Design review of a minibinder against D-aminoacyl-tRNA deacylase

The target was D-aminoacyl-tRNA deacylase from a Marinimicrobia bacterium.

Target sequence: MILILQRCSEANVSVSNSIIGSINKGLVVFIGVEKDDNEKTVNQLVKKIINLRIFNDDNDRMNKSIIDIKGSVLAISQFTLCGDLRKGRRPSFIKSAGPKLAKFLYECFIDGLINQGVPVESGQFGAQMSIFLINEGPATFYLNSSEL

Starting minibinder: SRREELEAIAADLMKRRKEIKEEIEKKYKLEITIQAFVGENGVIMLYQFNNPNKHLSYEQMLEAAEEFAELAAEQ

Co-folded model of the target and the binder:
């Protein structure tokens, strides 16, 4: 399971020009489910996210977790890169799970964060979406469950 | 193919939104990054608003994002 974490001060997701999810400070999390992922994979990444100290304290040092700042997650499923790829190379998604497994583990991820006391807003699985975010930093983090 | 259709839609959206990006960046002196992601069933557009010089208030950043969204909806 691959996650891209984008630290933000504000974010929302819209479908057909209607906002369906919105957060203030926290993380926009892009979720890529892979063929061999399972609920254990999800639980490992949930634990990693809630313990990451990637938010600034009063001294501009990354010493606070999403729980410490009372931040929220905007969870976005099913990502691929297209269009503006440098040098024409795009990421491979050959390891991507089918829609049924991807939707199930995406929902497990949301529930896992909620059960840890992190508020979660979400997009619509499989929809055309627009995500707007105000970067804090900017700070982007890449997580791969196979590297944990 | 469906993927080629979605890639063409993403390219068209990137081109159209670039005009709005340039207008809003000029007006507010902020930085906007636009990315497109092609999924199995649709295009995901990501708009990131940056205040690299820290000269804008949070409210001004929200105003810029709202104006961008309004102009995008009119296209």
């Amino acid at each position: 399971m691959i996650l891209i974490l984008q630290r933000c001060s504000e974010a929302n997701v819209s479908v057909s020009n209607s906002i369906i999810g919105s957060i203030n400070k926290g993380l926009v999390v892009f979720i890529g489910v892979e063929k061999d992922d399972n609920e254990k994979t999800v639980n490992q990444l949930v634990k990693k996210i809630i313990n990451l100290r990637i938010f600034n304290d009063d001294n501009d040092r990354m010493n606070k977790s999403i729980i410490d700042i009372k931040g929220s997650v905007l969870a976005i499923s099913q990502f691929t890169l297209c269009g503006d790829l440098r040098k024409g190379r795009r990421p491979s998604f050959i390891k991507s799970a089918g829609p049924k497994l991807a939707k199930f583990l995406y929902e497990c991820f949301i529930d896992g964060l909620i059960n840890q006391g992190v508020p979660v807003e979400s997009g619509q699985f499989g929809a055309q979406m627009s995500i707007f975010l105000i970067n804090e930093g900017p700070a982007t983090f890449y997580l791969n469950s196979s590297e944990l | 193919s469906r993927r080629e259709e979605l890639e063409a839609i993403a390219a068209d959206l990137m081109k159209r939104r670039k005009e709005i990006k340039e207008e809003i960046e000029k007006k507010y002196k902020l930085e906007i990054t636009i990315q497109a992601f092609v999924g199995e069933n649709g295009v995901i557009m990501l708009y990131q608003f940056n205040n690299p010089n820290k000269h804008l208030s949070y409210e001004q950043m929200l105003e810029a994002a709202e104006e961008f969204a309004e102009l995008a909806a009119e296209q």

Every structure and binding outcome here is an in silico prediction, and none was measured.

Round 1 put arginine in place of the binder's Glu7 and glycine in place of Ile44. Glu7, in the first helix, had formed a salt bridge with target Arg90, while Ile44, in the second strand, had packed against target Met129. The variant underperformed the starting design by a wide margin in silico. The salt bridge disappeared, glycine only grazed Met129, and binder Val43 lost its backbone hydrogen bond to that residue. Either the charge reversal or the loss of a strand-favoring hydrophobic side chain could have been responsible.

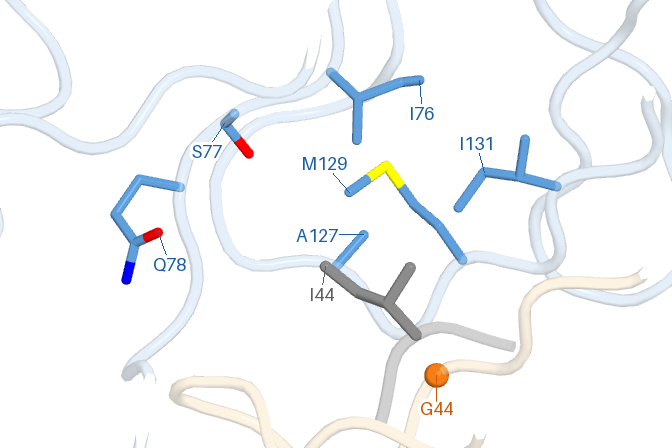
Glycine in place of Ile44 near target Met129 and Ile131, with the old side chain gray, the new one orange and target residues blue. Dashes in these pictures mark polar contacts in a single prediction; the text follows the consensus of the predictions, so the two can differ.

Round 2 tried glycine in place of Ala10, a first-helix residue that had brushed target Cys82. Predicted binding was essentially unchanged, and the starting design remained the current lead. Glycine made no stable contact, suggesting that the alanine methyl had contributed little.

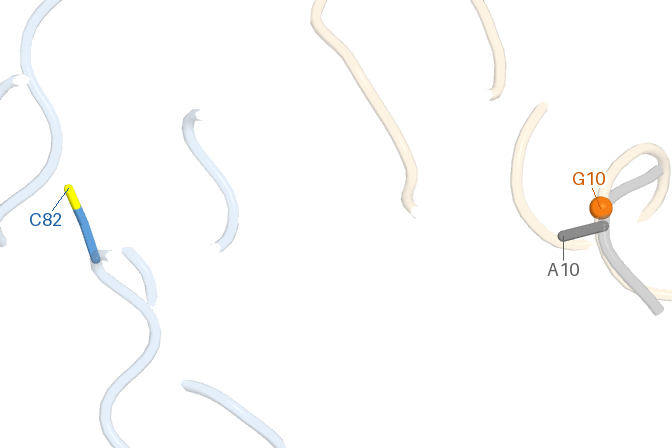
Glycine in place of Ala10, with target Cys82.

Round 3 introduced lysine in place of Ile9, which had no lasting target contact, and glutamine in place of Gly39, a loop residue lightly touching target Gln78. In silico, the pair badly underperformed the current lead. Lys9 hydrogen-bonded to target Gln128 and Gln39 to the backbone of Gln78, but binder Val38 lost a hydrogen bond to target Thr80, and binder Gln48 stopped packing against target Asn135. The new bonds may have come at the expense of the existing fit.

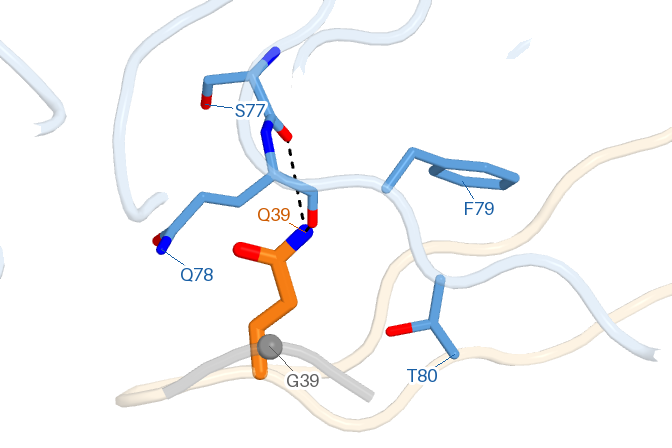
Glutamine in place of Gly39, beside target Gln78, Phe79 and Thr80.

Round 4 placed isoleucine at Tyr47. This second-strand tyrosine had made backbone hydrogen bonds with target Ile131 and Leu133 and rested against target Phe132. The substitution underperformed in silico. Isoleucine kept all of those contacts, so they did not explain the drop, although an aromatic ring might cover Phe132 better than a short, branched side chain.

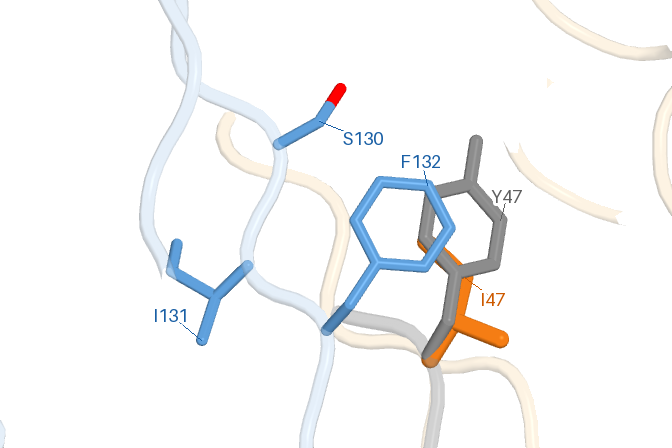
Isoleucine in place of Tyr47, with target Ser130, Ile131 and Phe132.

Round 5 combined valine in place of Leu46 with phenylalanine in place of Ala69. Leu46, in the second strand, had packed against target Phe30, Ile131 and Leu133, and Ala69, in the second helix, against target Phe132. The current lead outperformed this variant in silico. Valine no longer reached Leu133, and although Phe69 still met Phe132, the binder shifted and its Phe37 lost contact with target Phe79, Thr80 and Leu81. Too little bulk at 46 or too much at 69 could have unseated it.

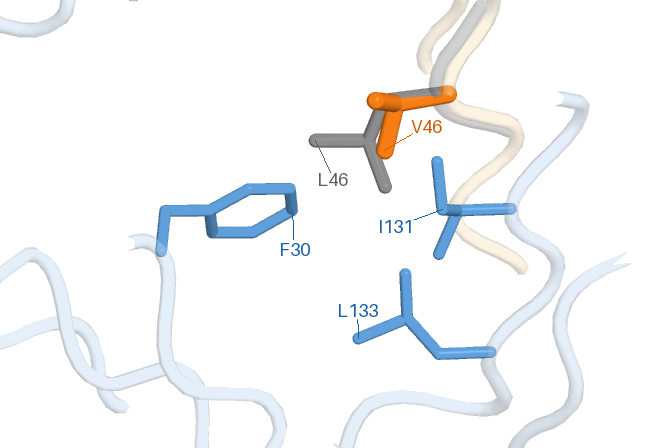
Valine in place of Leu46, with target Phe30, Ile131 and Leu133.

Round 6 tested arginine in place of Phe37 and aspartate in place of Glu40. The first-strand phenylalanine had lain against target Phe79, Thr80 and Leu81, while the loop glutamate had skimmed target Gln78 and Pro99. The variant matched the current lead in silico and was not adopted. Arg37 only grazed target Phe30 and Asp40 held no contact, so the ring's packing appeared dispensable.

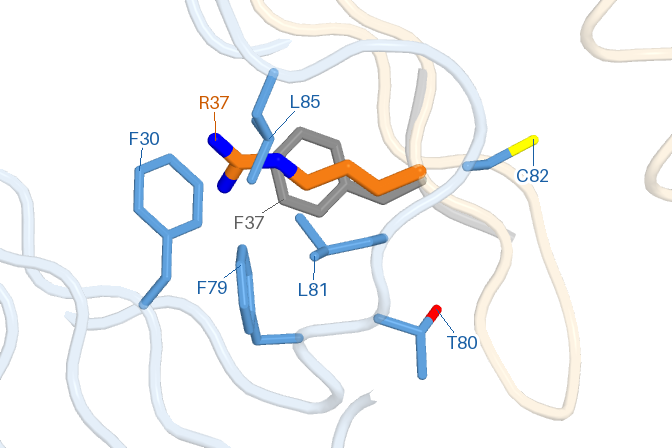
Arginine in place of Phe37, with target Phe30, Phe79, Thr80 and Leu81.

Round 7 used methionine in place of Val38 and leucine in place of Tyr47. Val38, in the first strand, had hydrogen-bonded through its backbone to target Thr80 and packed against target Cys82, and Tyr47 had paired with the target strand beside Phe132. This design severely underperformed in silico. No reliable bound arrangement emerged, leaving no new contacts to interpret. Losing the ring at 47 may have contributed, as in round 4, but methionine's share was unknown.

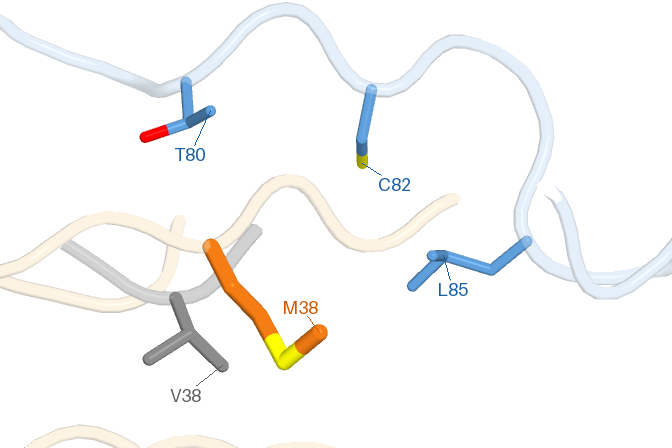
Methionine in place of Val38, with target Thr80, Cys82 and Leu85.

Round 8 changed the second helix, with lysine in place of Leu62 and arginine in place of Glu66. Leu62 had touched target Glu10 and Ile134, whereas Glu66 had no regular partner. The pair outperformed the starting design in silico and became the current lead. Lys62 packed against Glu10 but left Ile134, and Arg66 made no steady contact. A more positive helix plausibly suited the acidic Glu10, though no salt bridge appeared and neither substitution was tested alone.

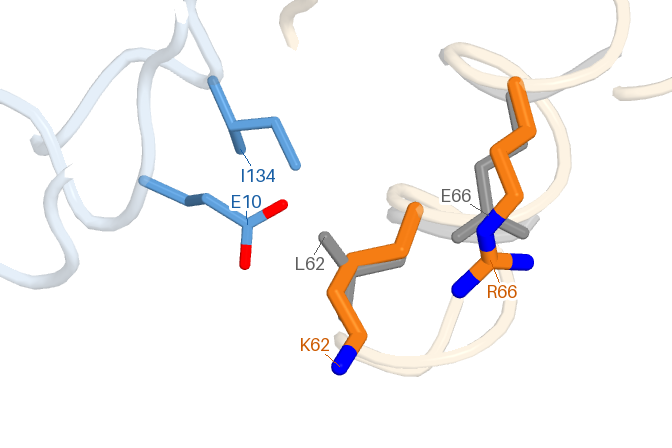
Lysine in place of Leu62 and arginine in place of Glu66, with target Glu10 and Ile134.

Round 9 put tryptophan in place of Tyr47, the neighbor of target Phe132, and asparagine in place of Gln48, which had packed against target Leu133 and hydrogen-bonded to target Asn135. The result underperformed the current lead heavily in silico. The model found no dependable way to seat it. The larger ring may have crowded the interface, or the shorter amide may have fallen short of Asn135.

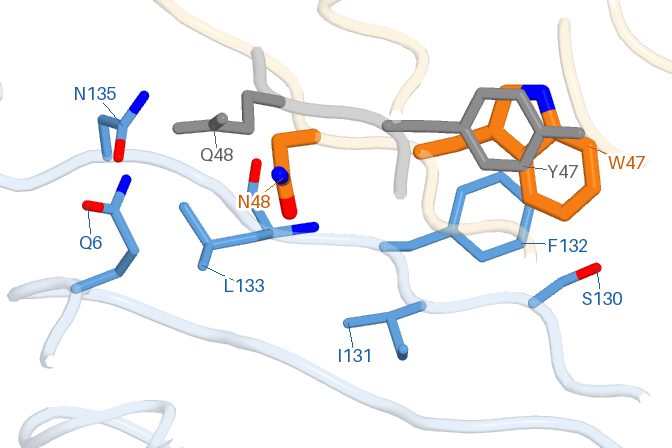
Tryptophan in place of Tyr47 and asparagine in place of Gln48, laid onto the earlier design's pose beside target Phe132, Leu133 and Asn135.

Round 10 introduced tyrosine in place of both Ala36 and Leu46. In the current lead, first-strand Ala36 had no stable target contact, and Leu46 sat against target Phe30, Ile131 and Leu133. The variant performed on a par in silico and was set aside. Tyr36 found no partner, while Tyr46 retained the leucine's contacts. That hydrophobic patch apparently had room for a ring but offered no clear reward for one.

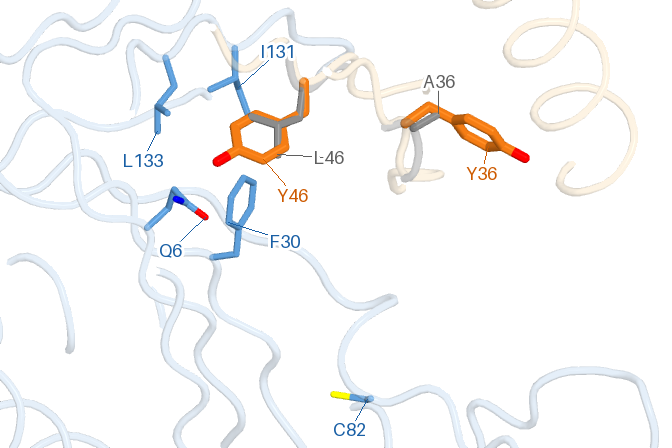
Tyrosine in place of Leu46 and Ala36, with target Phe30, Cys82, Ile131 and Leu133.

Round 11 tried lysine in place of Phe49. This second-strand residue had packed against target Phe132 and Ile134 and formed backbone hydrogen bonds with target Leu133 and Asn135. On its own, the substitution caused the design to underperform drastically in silico. No credible bound structure was predicted. A flexible, charged side chain was probably a poor replacement for a ring covering hydrophobic residues.

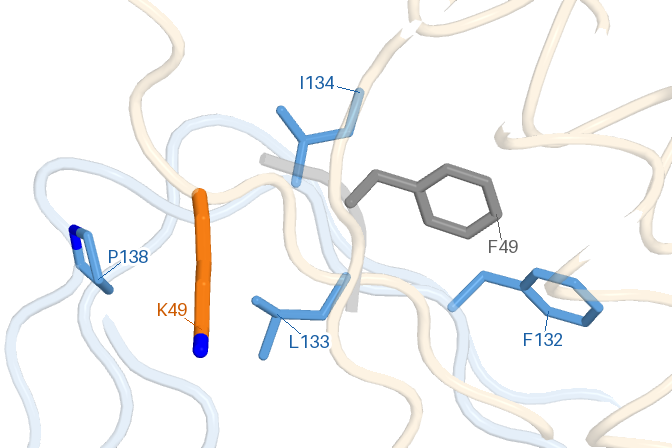
Lysine in place of Phe49, laid onto the earlier design's pose near target Phe132, Leu133 and Ile134.

Round 12 paired aspartate in place of Asn41 with leucine in place of Gln48. The loop asparagine had just reached target Gly126, and the glutamine had touched target Leu133 and hydrogen-bonded to target Asn135. Together they underperformed by a large margin in silico. Asp41 packed against Gly126 and Leu48 against target Gln6 and Leu133, but the Asn135 bond vanished and binder Phe49 slipped off target Ile134. Losing the polar link was a plausible cause, though the aspartate could also have mattered.

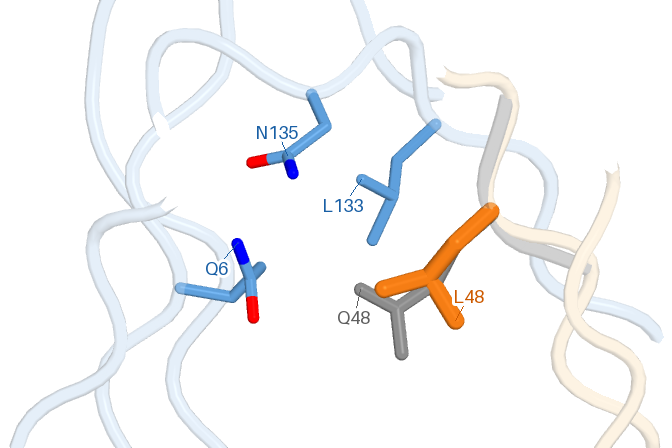
Leucine in place of Gln48, with target Gln6, Leu133 and Asn135.

Round 13 put aspartate in place of Asn50, a second-strand residue that had packed against and hydrogen-bonded to target Asn135. It outperformed the current lead in silico and was carried forward. Aspartate made the same contacts, so the reason was not evident from them. A carboxylate might accept a stronger hydrogen bond from the target's amide.

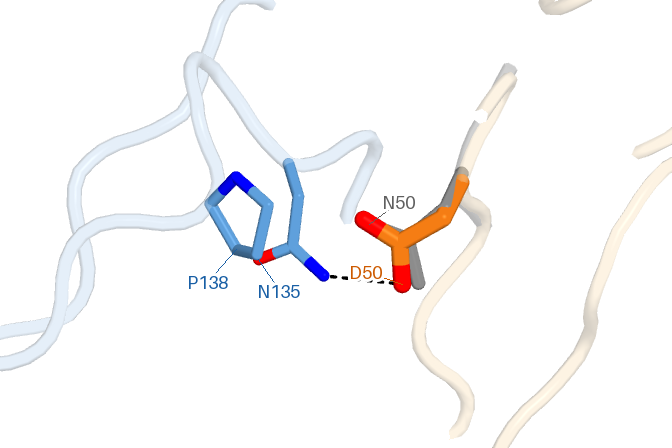
Aspartate in place of Asn50, with target Asn135 and Pro138.

Round 14 tested threonine in place of Ile44, which had rested on target Met129, and leucine in place of Gln48, a hydrogen-bond partner of target Asn135. In silico, the combination underperformed. Thr44 bonded to the Met129 backbone and packed against Met129 and target Ile131, but binder Val43 lost its own backbone bond to Met129. Leu48 touched target Gln6, Leu133 and Asn135 without a hydrogen bond. Extra packing seemed not to compensate for the original bonds.

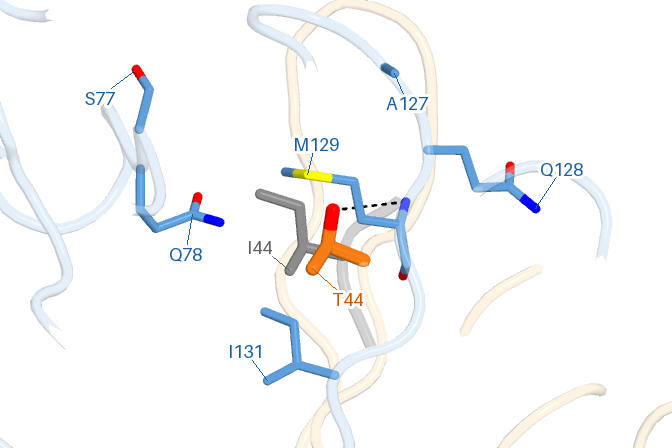
Threonine in place of Ile44, with target Gln128, Met129 and Ile131.

Round 15 used lysine in place of Val43 and leucine in place of Tyr58. Second-strand Val43 had paired with the backbone of target Met129, while Tyr58, in the second helix, had packed against and hydrogen-bonded to target Ser9 and Glu10. The current lead far outperformed the variant in silico. Lys43 lost the strand pairing, Leu58 merely packed against Ser9 and target Ile134, and binder Gln48 moved its hydrogen bond from target Asn135 to Gln6. A new salt bridge from binder Lys62 to Glu10 apparently could not offset these changes.

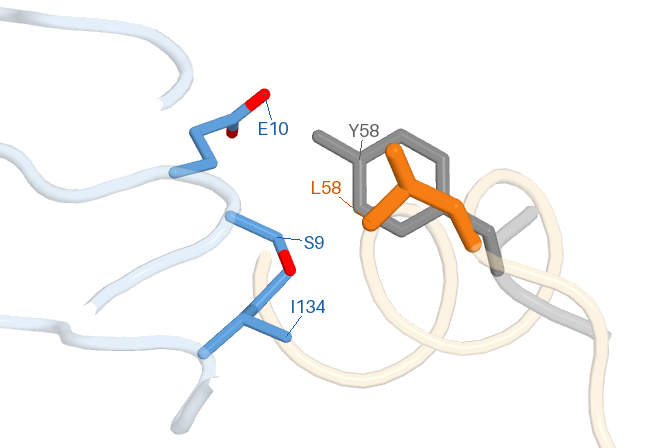
Leucine in place of Tyr58, with target Ser9, Glu10 and Ile134.

Round 16 tried serine in place of Ala69, which had packed against target Phe132. It made no appreciable difference in silico, and alanine stayed. Serine kept the contact, suggesting that another small side chain fitted equally well.

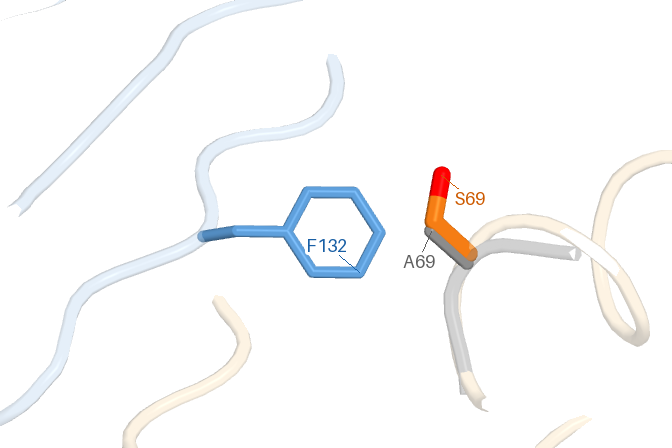
Serine in place of Ala69, with target Phe132.

Round 17 combined glutamine in place of Gly39 with methionine in place of Ala65. The loop glycine had grazed target Thr80, and the second-helix alanine had only just reached target Phe132. This pair outperformed the current lead in silico and replaced it. Gln39 packed against target Phe79, while Met65 extended across target Phe132, Leu133 and Ile134. Methionine plausibly filled hydrophobic space that alanine had left open, though it was not tested alone. Glutamine's presence here also suggested that its poor showing in round 3 had depended on Lys9 or the earlier background.

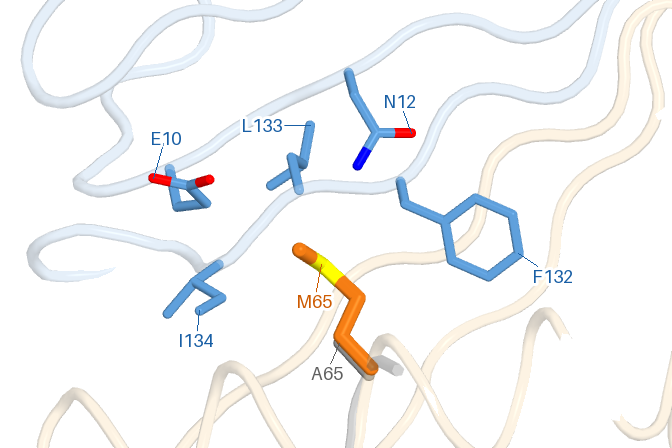
Methionine in place of Ala65, with target Phe132, Leu133 and Ile134.

Round 18 put tyrosine in place of Arg3, a first-helix residue in slight contact with target Phe93. The variant held level in silico and was not kept. Tyrosine only skimmed Phe93 and target Pro91, probably too peripheral a contact to matter.

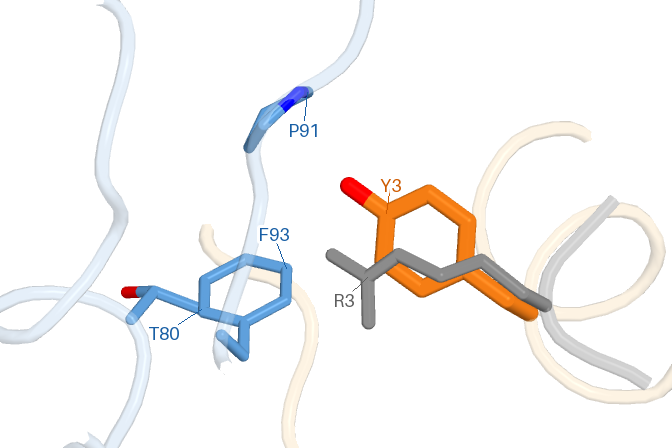
Tyrosine in place of Arg3, with target Pro91 and Phe93.

Round 19 tested valine in place of Gln39, which had packed against target Phe79, and histidine in place of Tyr58, which had hydrogen-bonded to target Ser9 and Glu10. The design neither outperformed nor underperformed the current lead in silico. Val39 brushed target Gln78, and His58 kept only its packing against Ser9. Neither the Phe79 contact nor the tyrosine's hydrogen bonds therefore seemed essential. Indirectly, this pointed toward Met65 for the gain in round 17, and toward Lys43 or the loss of a ring at 58 for the drop in round 15.

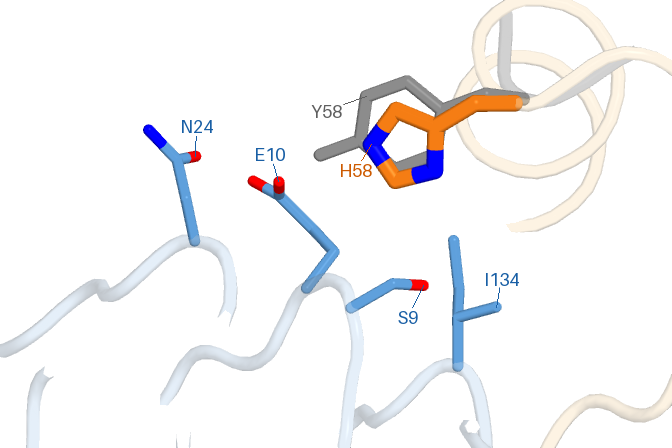
Histidine in place of Tyr58, with target Ser9, Glu10 and Ile134.

The best design came from round 17 and carried Gln39, Asp50, Lys62, Met65 and Arg66. It far outperformed the starting design in silico, with a confidently predicted interface.

Final minibinder: SRREELEAIAADLMKRRKEIKEEIEKKYKLEITIQAFVQENGVIMLYQFDNPNKHLSYEQMKEAMREFAELAAEQ

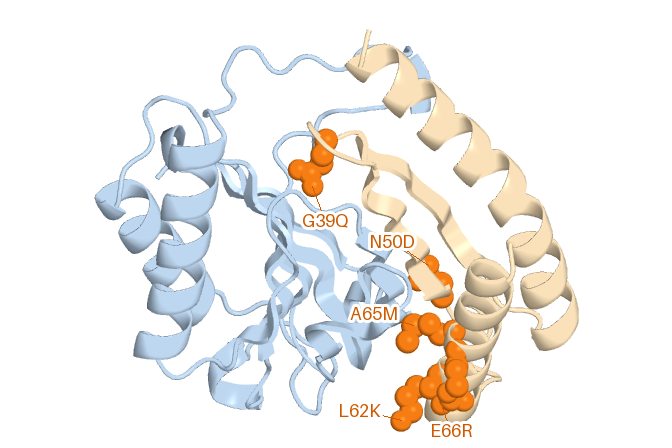
The final complex, with the target pale blue, the binder pale orange and side chains that differ from the start shown as orange spheres.

The predictions favored a binder whose second strand paired with the target backbone from Met129 to Asn135, through binder positions 43, 45, 47 and 49. Covering target Phe132 and Ile134 appeared central, with tyrosine at 47 and phenylalanine at 49, supported from the helix by Met61, Met65, Phe68 and a small residue at 69. Leucine or tyrosine at 46 suited the patch of target Phe30, Ile131 and Leu133. Target Asn135 was best served by polar partners, aspartate at 50 and probably glutamine at 48. Near target Ser9 and Glu10, the predictions accepted tyrosine or histidine at 58 and favored Lys62 together with Arg66. Binder positions 3, 10, 36, 37, 39 and 40 looked more forgiving.

The clearest substitutions to avoid, on these predictions, were lysine at 49 and isoleucine at 47, each of which lost ground alone. Evidence from paired substitutions also argued for keeping Val43, Ile44 and Gln48, and against combining a smaller residue at 46 with a bulky one at 69. New contacts did not improve predicted binding in any round where the backbone pairing with target Met129 or the hydrogen bond from Gln48 to target Asn135 was lost.